# Editing a minibinder against a HIT family protein

The target was a HIT family protein from Erysipelotrichaceae: MDCIFCEIANGNIPGKTIYENDEVRVILDINPVSYGHALVLPKTHCDSLLECSEKTRNAVFEAAQKVGRHMEDVLGCDGINVLTNIREGAGQTVNHFHVHLIPRYTKKQKPDQLILEFGENDPMDLDQIASELIIKD

The starting design was a 79-residue minibinder: GDEEFREFAEFFGLSEEEMVEELRRWYRRDFGADISDEAIYRFFDAFVREQFEKWLREGGSPDNPIEDFLRALKRALRN

The two are predicted to dock like this:
Amino acid sequence: MDCIFCEIANGNIPGKTIYENDEVRVILDINPVSYGHALVLPKTHCDSLLECSEKTRNAVFEAAQKVGRHMEDVLGCDGINVLTNIREGAGQTVNHFHVHLIPRYTKKQKPDQLILEFGENDPMDLDQIASELIIKD
Amino acid sequence: GDEEFREFAEFFGLSEEEMVEELRRWYRRDFGADISDEAIYRFFDAFVREQFEKWLREGGSPDNPIEDFLRALKRALRN
Repeated sequence: MDCIFCEIANGNIPGKTIYENDEVRVILDINPVSYGHALVLPKTHCDSLLECSEKTRNAVFEAAQKVGRHMEDVLGCDGINVLTNIREGAGQTVNHFHVHLIPRYTKKQKPDQLILEFGENDPMDLDQIASELIIKD
Repeated sequence: GDEEFREFAEFFGLSEEEMVEELRRWYRRDFGADISDEAIYRFFDAFVREQFEKWLREGGSPDNPIEDFLRALKRALRN
């Protein structure tokens, strides 16, 4: 299956790599929303977080943690948003699991154009919702 | 394959070689990296072909179609 993030993660198509190990490659996003915005790409294909193996998700989040600590030390960011979009409805445009690391700069010391807005809803019936969603293992 | 890449280039009035150079220039501009001819064909197969087909279905072909397409290609990598 042809997948751009598989090709980049495995080095067949170049990307601006800041970290790599046997399981993942971390590259800079070409459409950065903030200074240092990066993508953690597993080398093993899965469509999203929902399809990935335990091994792959652990490797991705271990790399995200390592790189995130490095961002704080080097870039002086005031926080980091960690985002992964699942399916087109949440904005996923490449069907290869990836995690965004988005450094934040609340004092405007570096570019930061990420805007997160949570609207308000009328109250929802939480008892009904819980009854529908409870997972019984 | 190679025939699909040539057809893609011909849509924009370019030879195969000219299209390879256009994509190399764009990739260097926006990805900050040199990309080999072999990797350009991989990039076409892995992403560009599908994005071109989508761009055509959505009515692509403004006055400067290659620049419009390349902007759409970059946006498709946003999320």

Every structure and outcome here was computed, and none was measured in the lab.

The site combined a short target helix carrying I4, F5, E7 and I8 with loops around N12–K16, D29–N31 and G91–H98. The binder's Y27, A33 and I35 gathered around target P14, while its F43, F47 and L77 met target I4. Binder F31, K74 and L77 touched target I30, and the tail ending in N79 reached target T93 and H98. Binder R42 and R49 formed salt bridges with target E7 and D2, respectively.

Each step edited the running best, which began as the starting design.

## Step 1: F31Y

The prediction was that F31Y weakened binding sharply. Position 31, in the binder's second helix, rested against target I30 with either ring, and binder D30 picked up contact with I30 too. The contacts offered no clear explanation, though tyrosine's hydroxyl may have been awkward in a greasy spot.

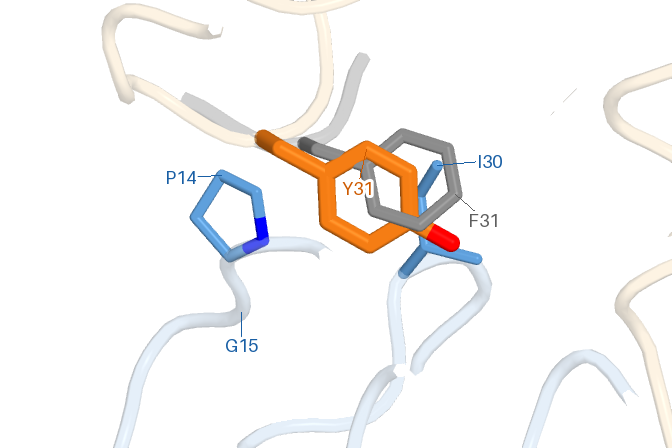
F31Y near target P14, G15 and I30, with the old side chain in gray, the new one in orange and target residues in blue. Only one of the repeated predictions is pictured each time, with dashes for its possible hydrogen bonds; the text goes by what most predictions agree on, which may be fewer bonds.

## Step 2: L77R

The L77R variant had far lower predicted affinity than the running best. Leucine, in the binder's fifth helix, had spanned target I4 and I30. With arginine, the complex could not be modelled confidently. A long, charged side chain probably made a poor partner for those isoleucines.

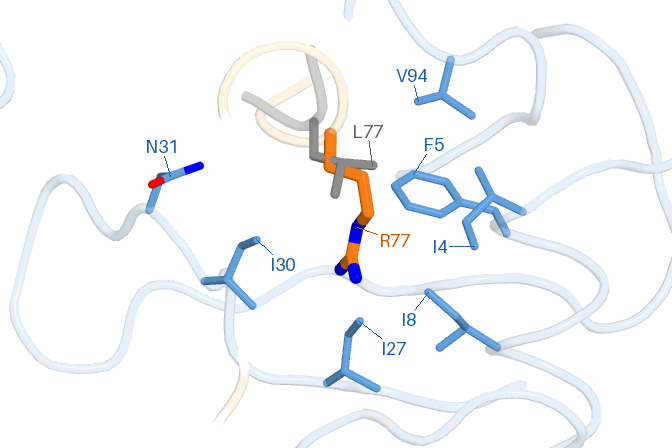
L77R with target I4, F5, I8, I27, I30, N31 and V94.

## Step 3: L77N

With L77N present, the binder's modelled hold loosened greatly, and again no reliable arrangement emerged. Asparagine is close to leucine in size but ends in a polar amide. Taken with arginine, this suggested that the space between target I4 and I30 called for a hydrophobic side chain.

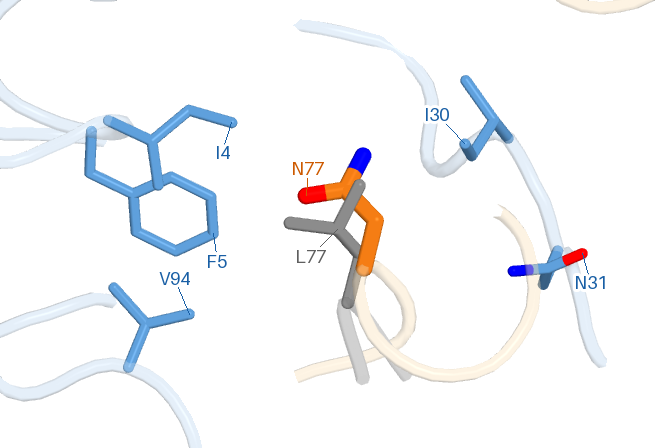
L77N with target I4, F5, I30, N31 and V94.

## Step 4: A76D

Versus the running best, A76D was predicted to bind worse. This fifth-helix position kept its backbone hydrogen bond to target T93. Binder N79 even added contact with T93, and binder A46 reached target I4. Those gains did not explain the decline. One possibility was that a negative charge sat badly at the helix's C-terminal end.

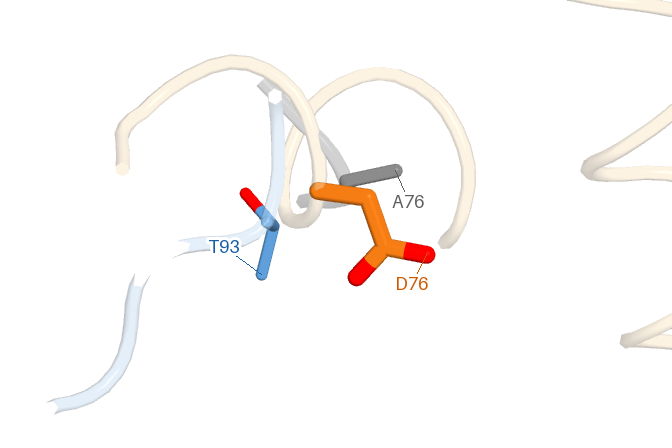
A76D beside target T93.

## Step 5: D30R

D30R was expected to weaken binding. Aspartate, in the binder's second helix, had only grazed target I30, whereas arginine hydrogen-bonded to the I30 backbone and to target N31. Binder N79 gained hydrogen bonds to target T93, V94 and H98, but binder K74 lost its packing against I30. Exposed hydrogen bonds compete with water, so they may have been poor compensation.

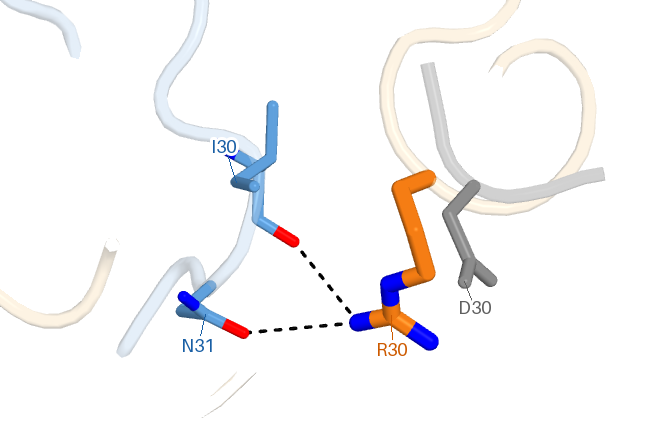
D30R beside target I30 and N31.

## Step 6: I35E

Computed affinity for the I35E variant fell far below that of the running best. Isoleucine, in the loop after the binder's second helix, had leaned on target P14, and glutamate left the binder without a dependable placement. Proline's ring offers a nonpolar surface, which likely gave a carboxylate nothing in return for shedding water.

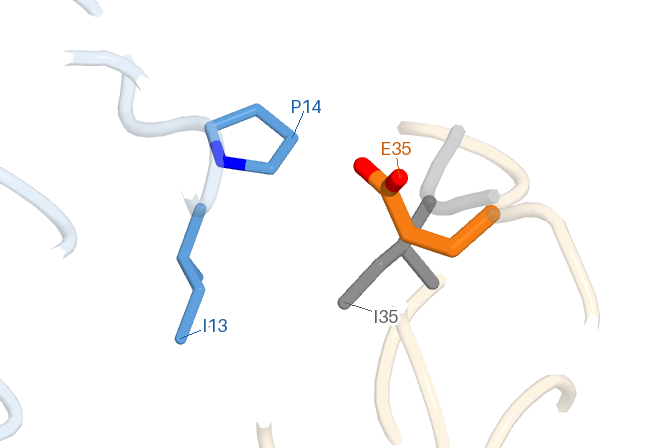
I35E near target I13 and P14.

## Step 7: F43I

Once F43I was in place, the predicted grip became much looser. From the binder's third helix, phenylalanine had touched both I4 and I13 of the target. Isoleucine reached only I13, and neighboring R42 on the binder lost its own contact with that residue. Hydrophobicity alone seemed insufficient here without the ring's reach.

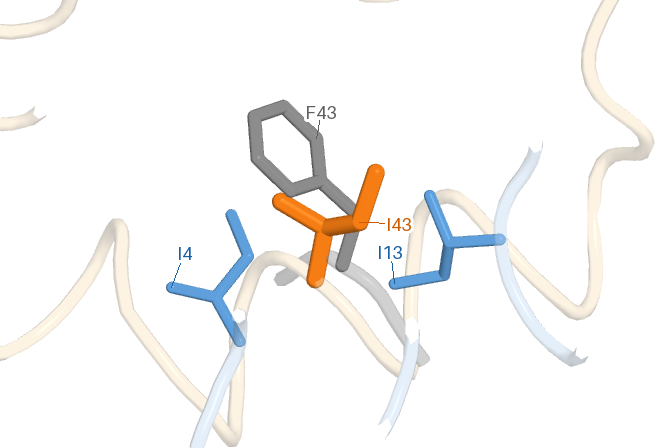
F43I with target I4 and I13.

## Step 8: R42M

Compared with the running best, R42M bound worse in the prediction. Methionine preserved this third-helix position's packing against target N12 and I13 but could not form the salt bridge to E7. Elsewhere, binder A46 gained contact with target I4, and binder N79 lost its backbone hydrogen bond to T93. Losing the positive charge near an acidic residue plausibly contributed.

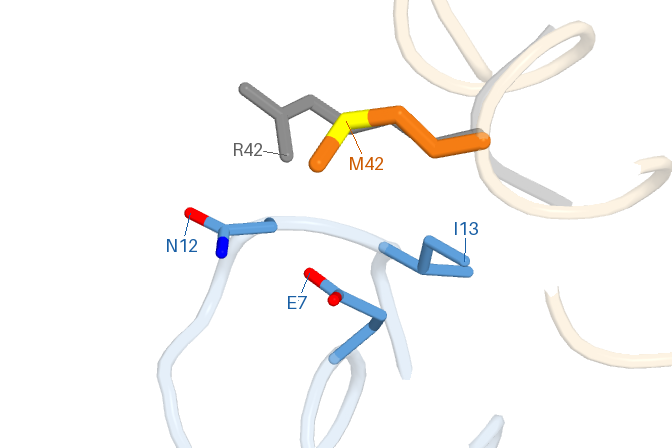
R42M with target E7, N12 and I13.

## Step 9: A39L

The forecast for A39L was much weaker binding. Alanine, in the binder's third helix, had just brushed target N12 and I13, and leucine yielded no trustworthy model of the complex. The light contact may have marked a tight space with room for little more than a methyl group.

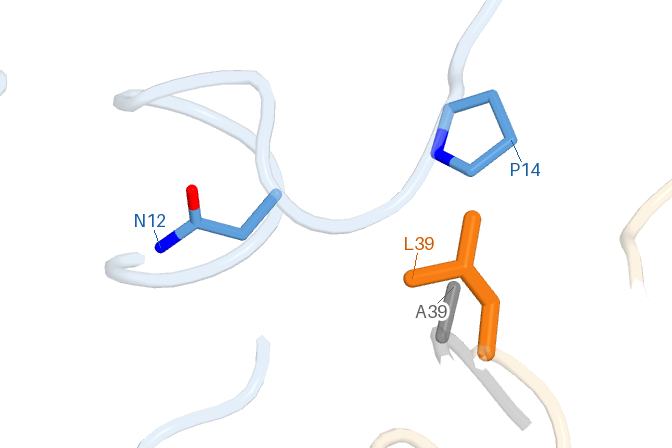
A39L near target N12 and P14.

## Step 10: K74M

The K74M variant came out below the running best in predicted affinity. Lysine, in the binder's fifth helix, had lain along target I30 and N31. Methionine retained the I30 contact and the backbone hydrogen bond to N31, but stopped packing against N31. Lysine's hydrocarbon stem and charged tip perhaps suited this partly polar surface better.

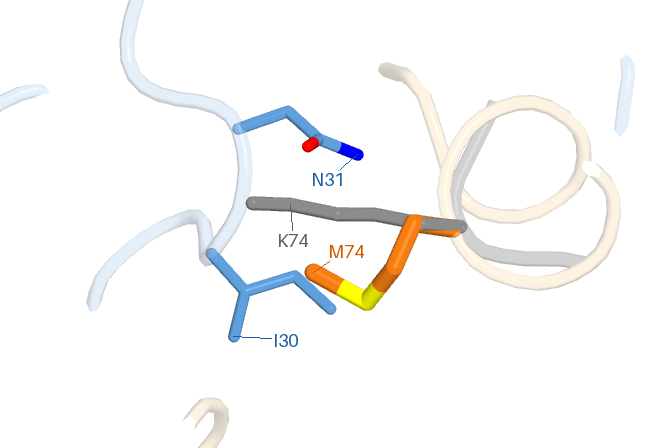
K74M beside target I30 and N31.

## Step 11: I35T

With I35T, the computed hold slackened considerably. Threonine still touched target P14 from the binder's loop, but binder R42 lost contact with target N12, and binder N79 lost its backbone hydrogen bond to T93. Threonine branches like isoleucine while being smaller and more polar. As with glutamate, the likely problem was poorer nonpolar cover for the proline.

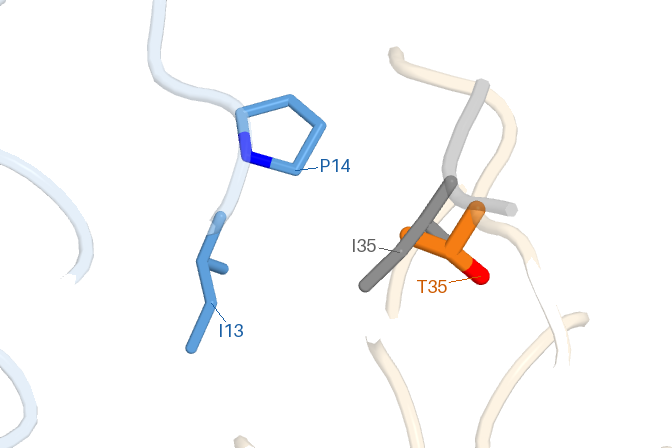
I35T near target I13 and P14.

## Step 12: N79L

Against the running best, N79L was modelled as binding far worse. The binder's terminal asparagine had touched target G91 and made backbone hydrogen bonds to T93 and H98. Leucine gave these up and settled against target F5. Although the lost bonds involved backbone, the side chain apparently helped determine where the tail lay.

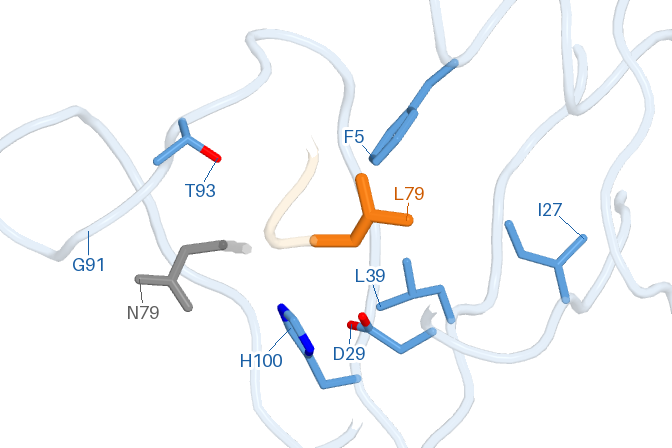
N79L among target F5, I27, D29, L39, G91, T93 and H100.

## Step 13: D30N

The prediction was that D30N strengthened binding, and it became the running best. Like aspartate, asparagine only skimmed target I30 from the second helix. Binder F31 gained contact with target I8, while binder R42 lost N12 and binder N79 lost its backbone hydrogen bond to T93.

These shifts did not readily explain the gain. Removing a negative charge near the loop carrying target D29 might have helped, but arginine had removed it too and fared worse. A small, neutral side chain seemed to be the useful combination.

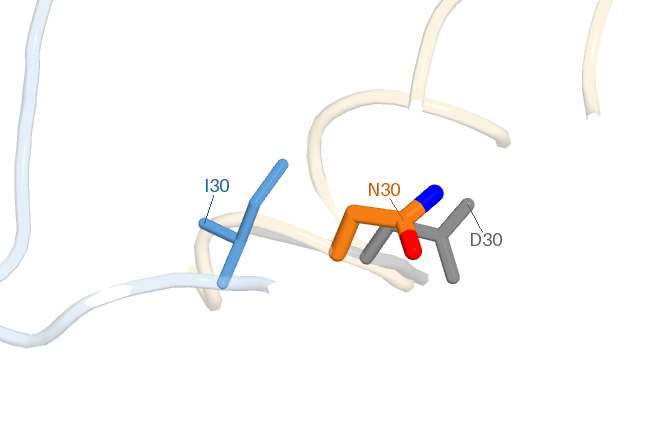
D30N beside target I30.

## Step 14: A33V

The A33V variant had higher predicted affinity than the running best, and it was carried forward alongside D30N. In the loop after the binder's second helix, alanine had touched only target P14. Valine extended that contact along G15 and K16, and binder N79 recovered its backbone hydrogen bond to target T93. The extra methyl groups probably filled available space along the target loop.

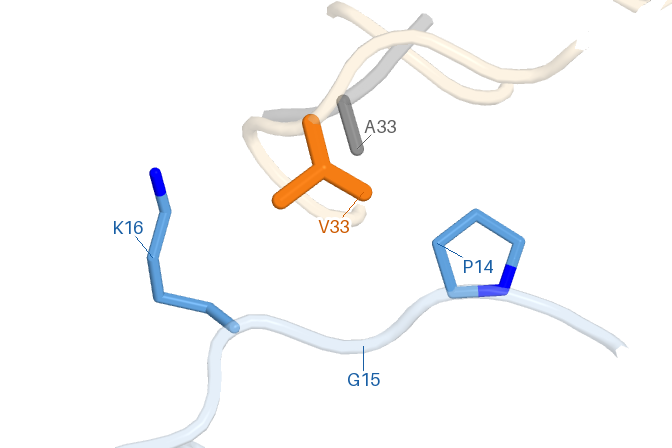
A33V with target P14, G15 and K16.

## Step 15: R42Y

With R42Y added, the expected hold loosened sharply. In the running best, this third-helix arginine touched target I13 but no longer bridged to E7. Tyrosine also touched I13, while binder N79 lost its backbone hydrogen bond to target T93, as it had with methionine. A broken salt bridge could not account for this result, although arginine's flexibility and longer-range attraction to E7 may still have mattered.

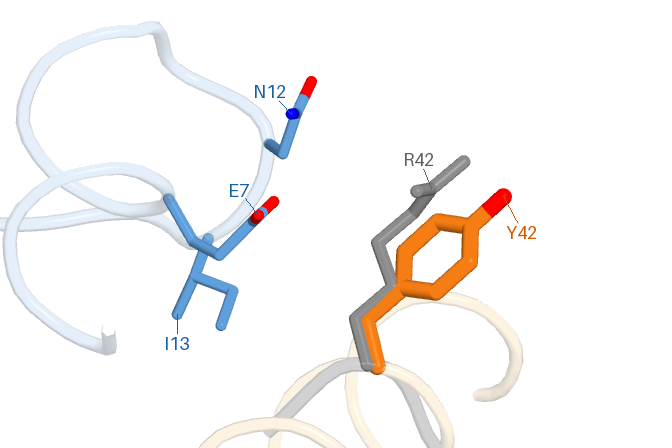
R42Y with target E7, N12 and I13.

## Step 16: F31Y

Versus the running best, now carrying D30N+A33V, F31Y was predicted to bind worse. Tyrosine kept the contact with target I30 and added I8. Binder N30 also packed against target I30, and binder R42 regained the E7 salt bridge. However, binder V33 lost target G15, and binder N79 lost its backbone hydrogen bond to T93. The penalty was milder than in step 1, but the hydroxyl again appeared hard to accommodate.

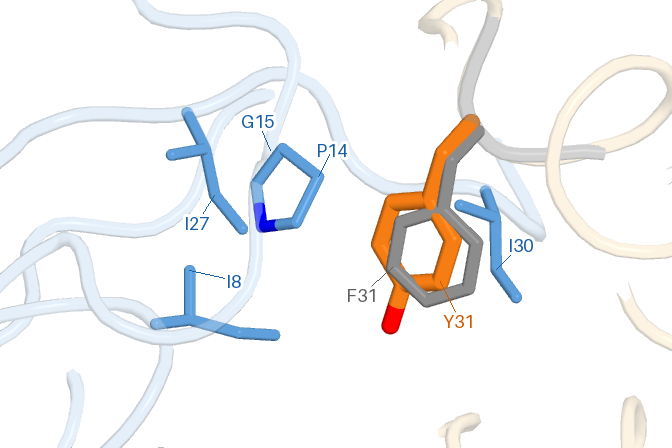
F31Y with target I8, P14, G15, I27 and I30.

## Step 17: F47I

F47I was expected to leave binding about the same, and it was not carried forward. From the loop after the binder's third helix, either side chain met target I4, and binder N79 added a backbone-to-backbone hydrogen bond with target T93. Unlike position 43, this position seemed able to manage with a smaller hydrophobic group.

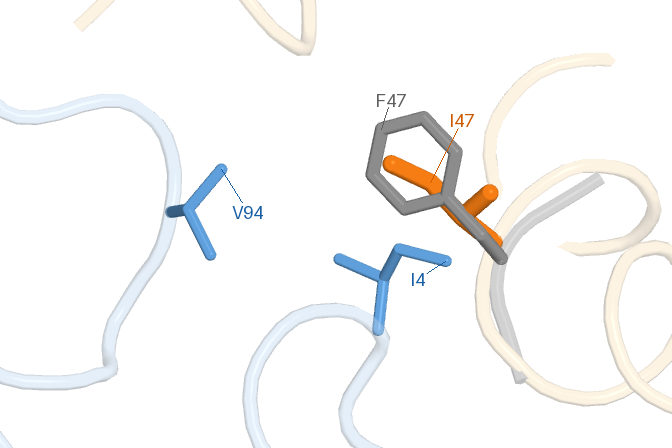
F47I near target I4 and V94.

## The final design

The best design overall was D30N+A33V, with a confidently modelled interface and far better predicted binding than the start: GDEEFREFAEFFGLSEEEMVEELRRWYRRNFGVDISDEAIYRFFDAFVREQFEKWLREGGSPDNPIEDFLRALKRALRN

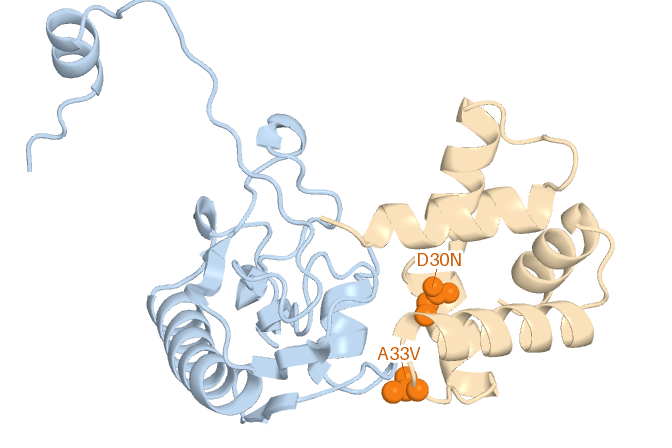
The whole final complex, with the target in pale blue, the binder in pale orange and the side chains that differ from the start as orange spheres.

## What this target wants from a binder

The predictions favored hydrophobic cover for target I4, I13, P14 and I30. On the binder, that meant leucine at 77, isoleucine at 35 and phenylalanine at 31 and 43, while 47 accepted phenylalanine or isoleucine. Valine at 33 extended the cover along target P14–K16. Binder Y27 and G32 also hydrogen-bonded to that loop, though neither was edited.

Around this core, the predictions favored a small, neutral asparagine at binder position 30, arginine at 42, lysine at 74 and alanine at 39 and 76. Asparagine at 79 kept the tail beside target G91, T93 and H98.

They disfavored polar or charged groups at binder positions 35 and 77, a hydroxyl on the ring at 31, extra bulk at 39 and a shorter side chain at 43. Arginine at 30, aspartate at 76, tyrosine at 42, methionine at 42 or 74, and leucine at 79 were also changes to avoid. Several of these variants gained contacts while losing predicted affinity, so a new contact alone was a poor reason to keep an edit.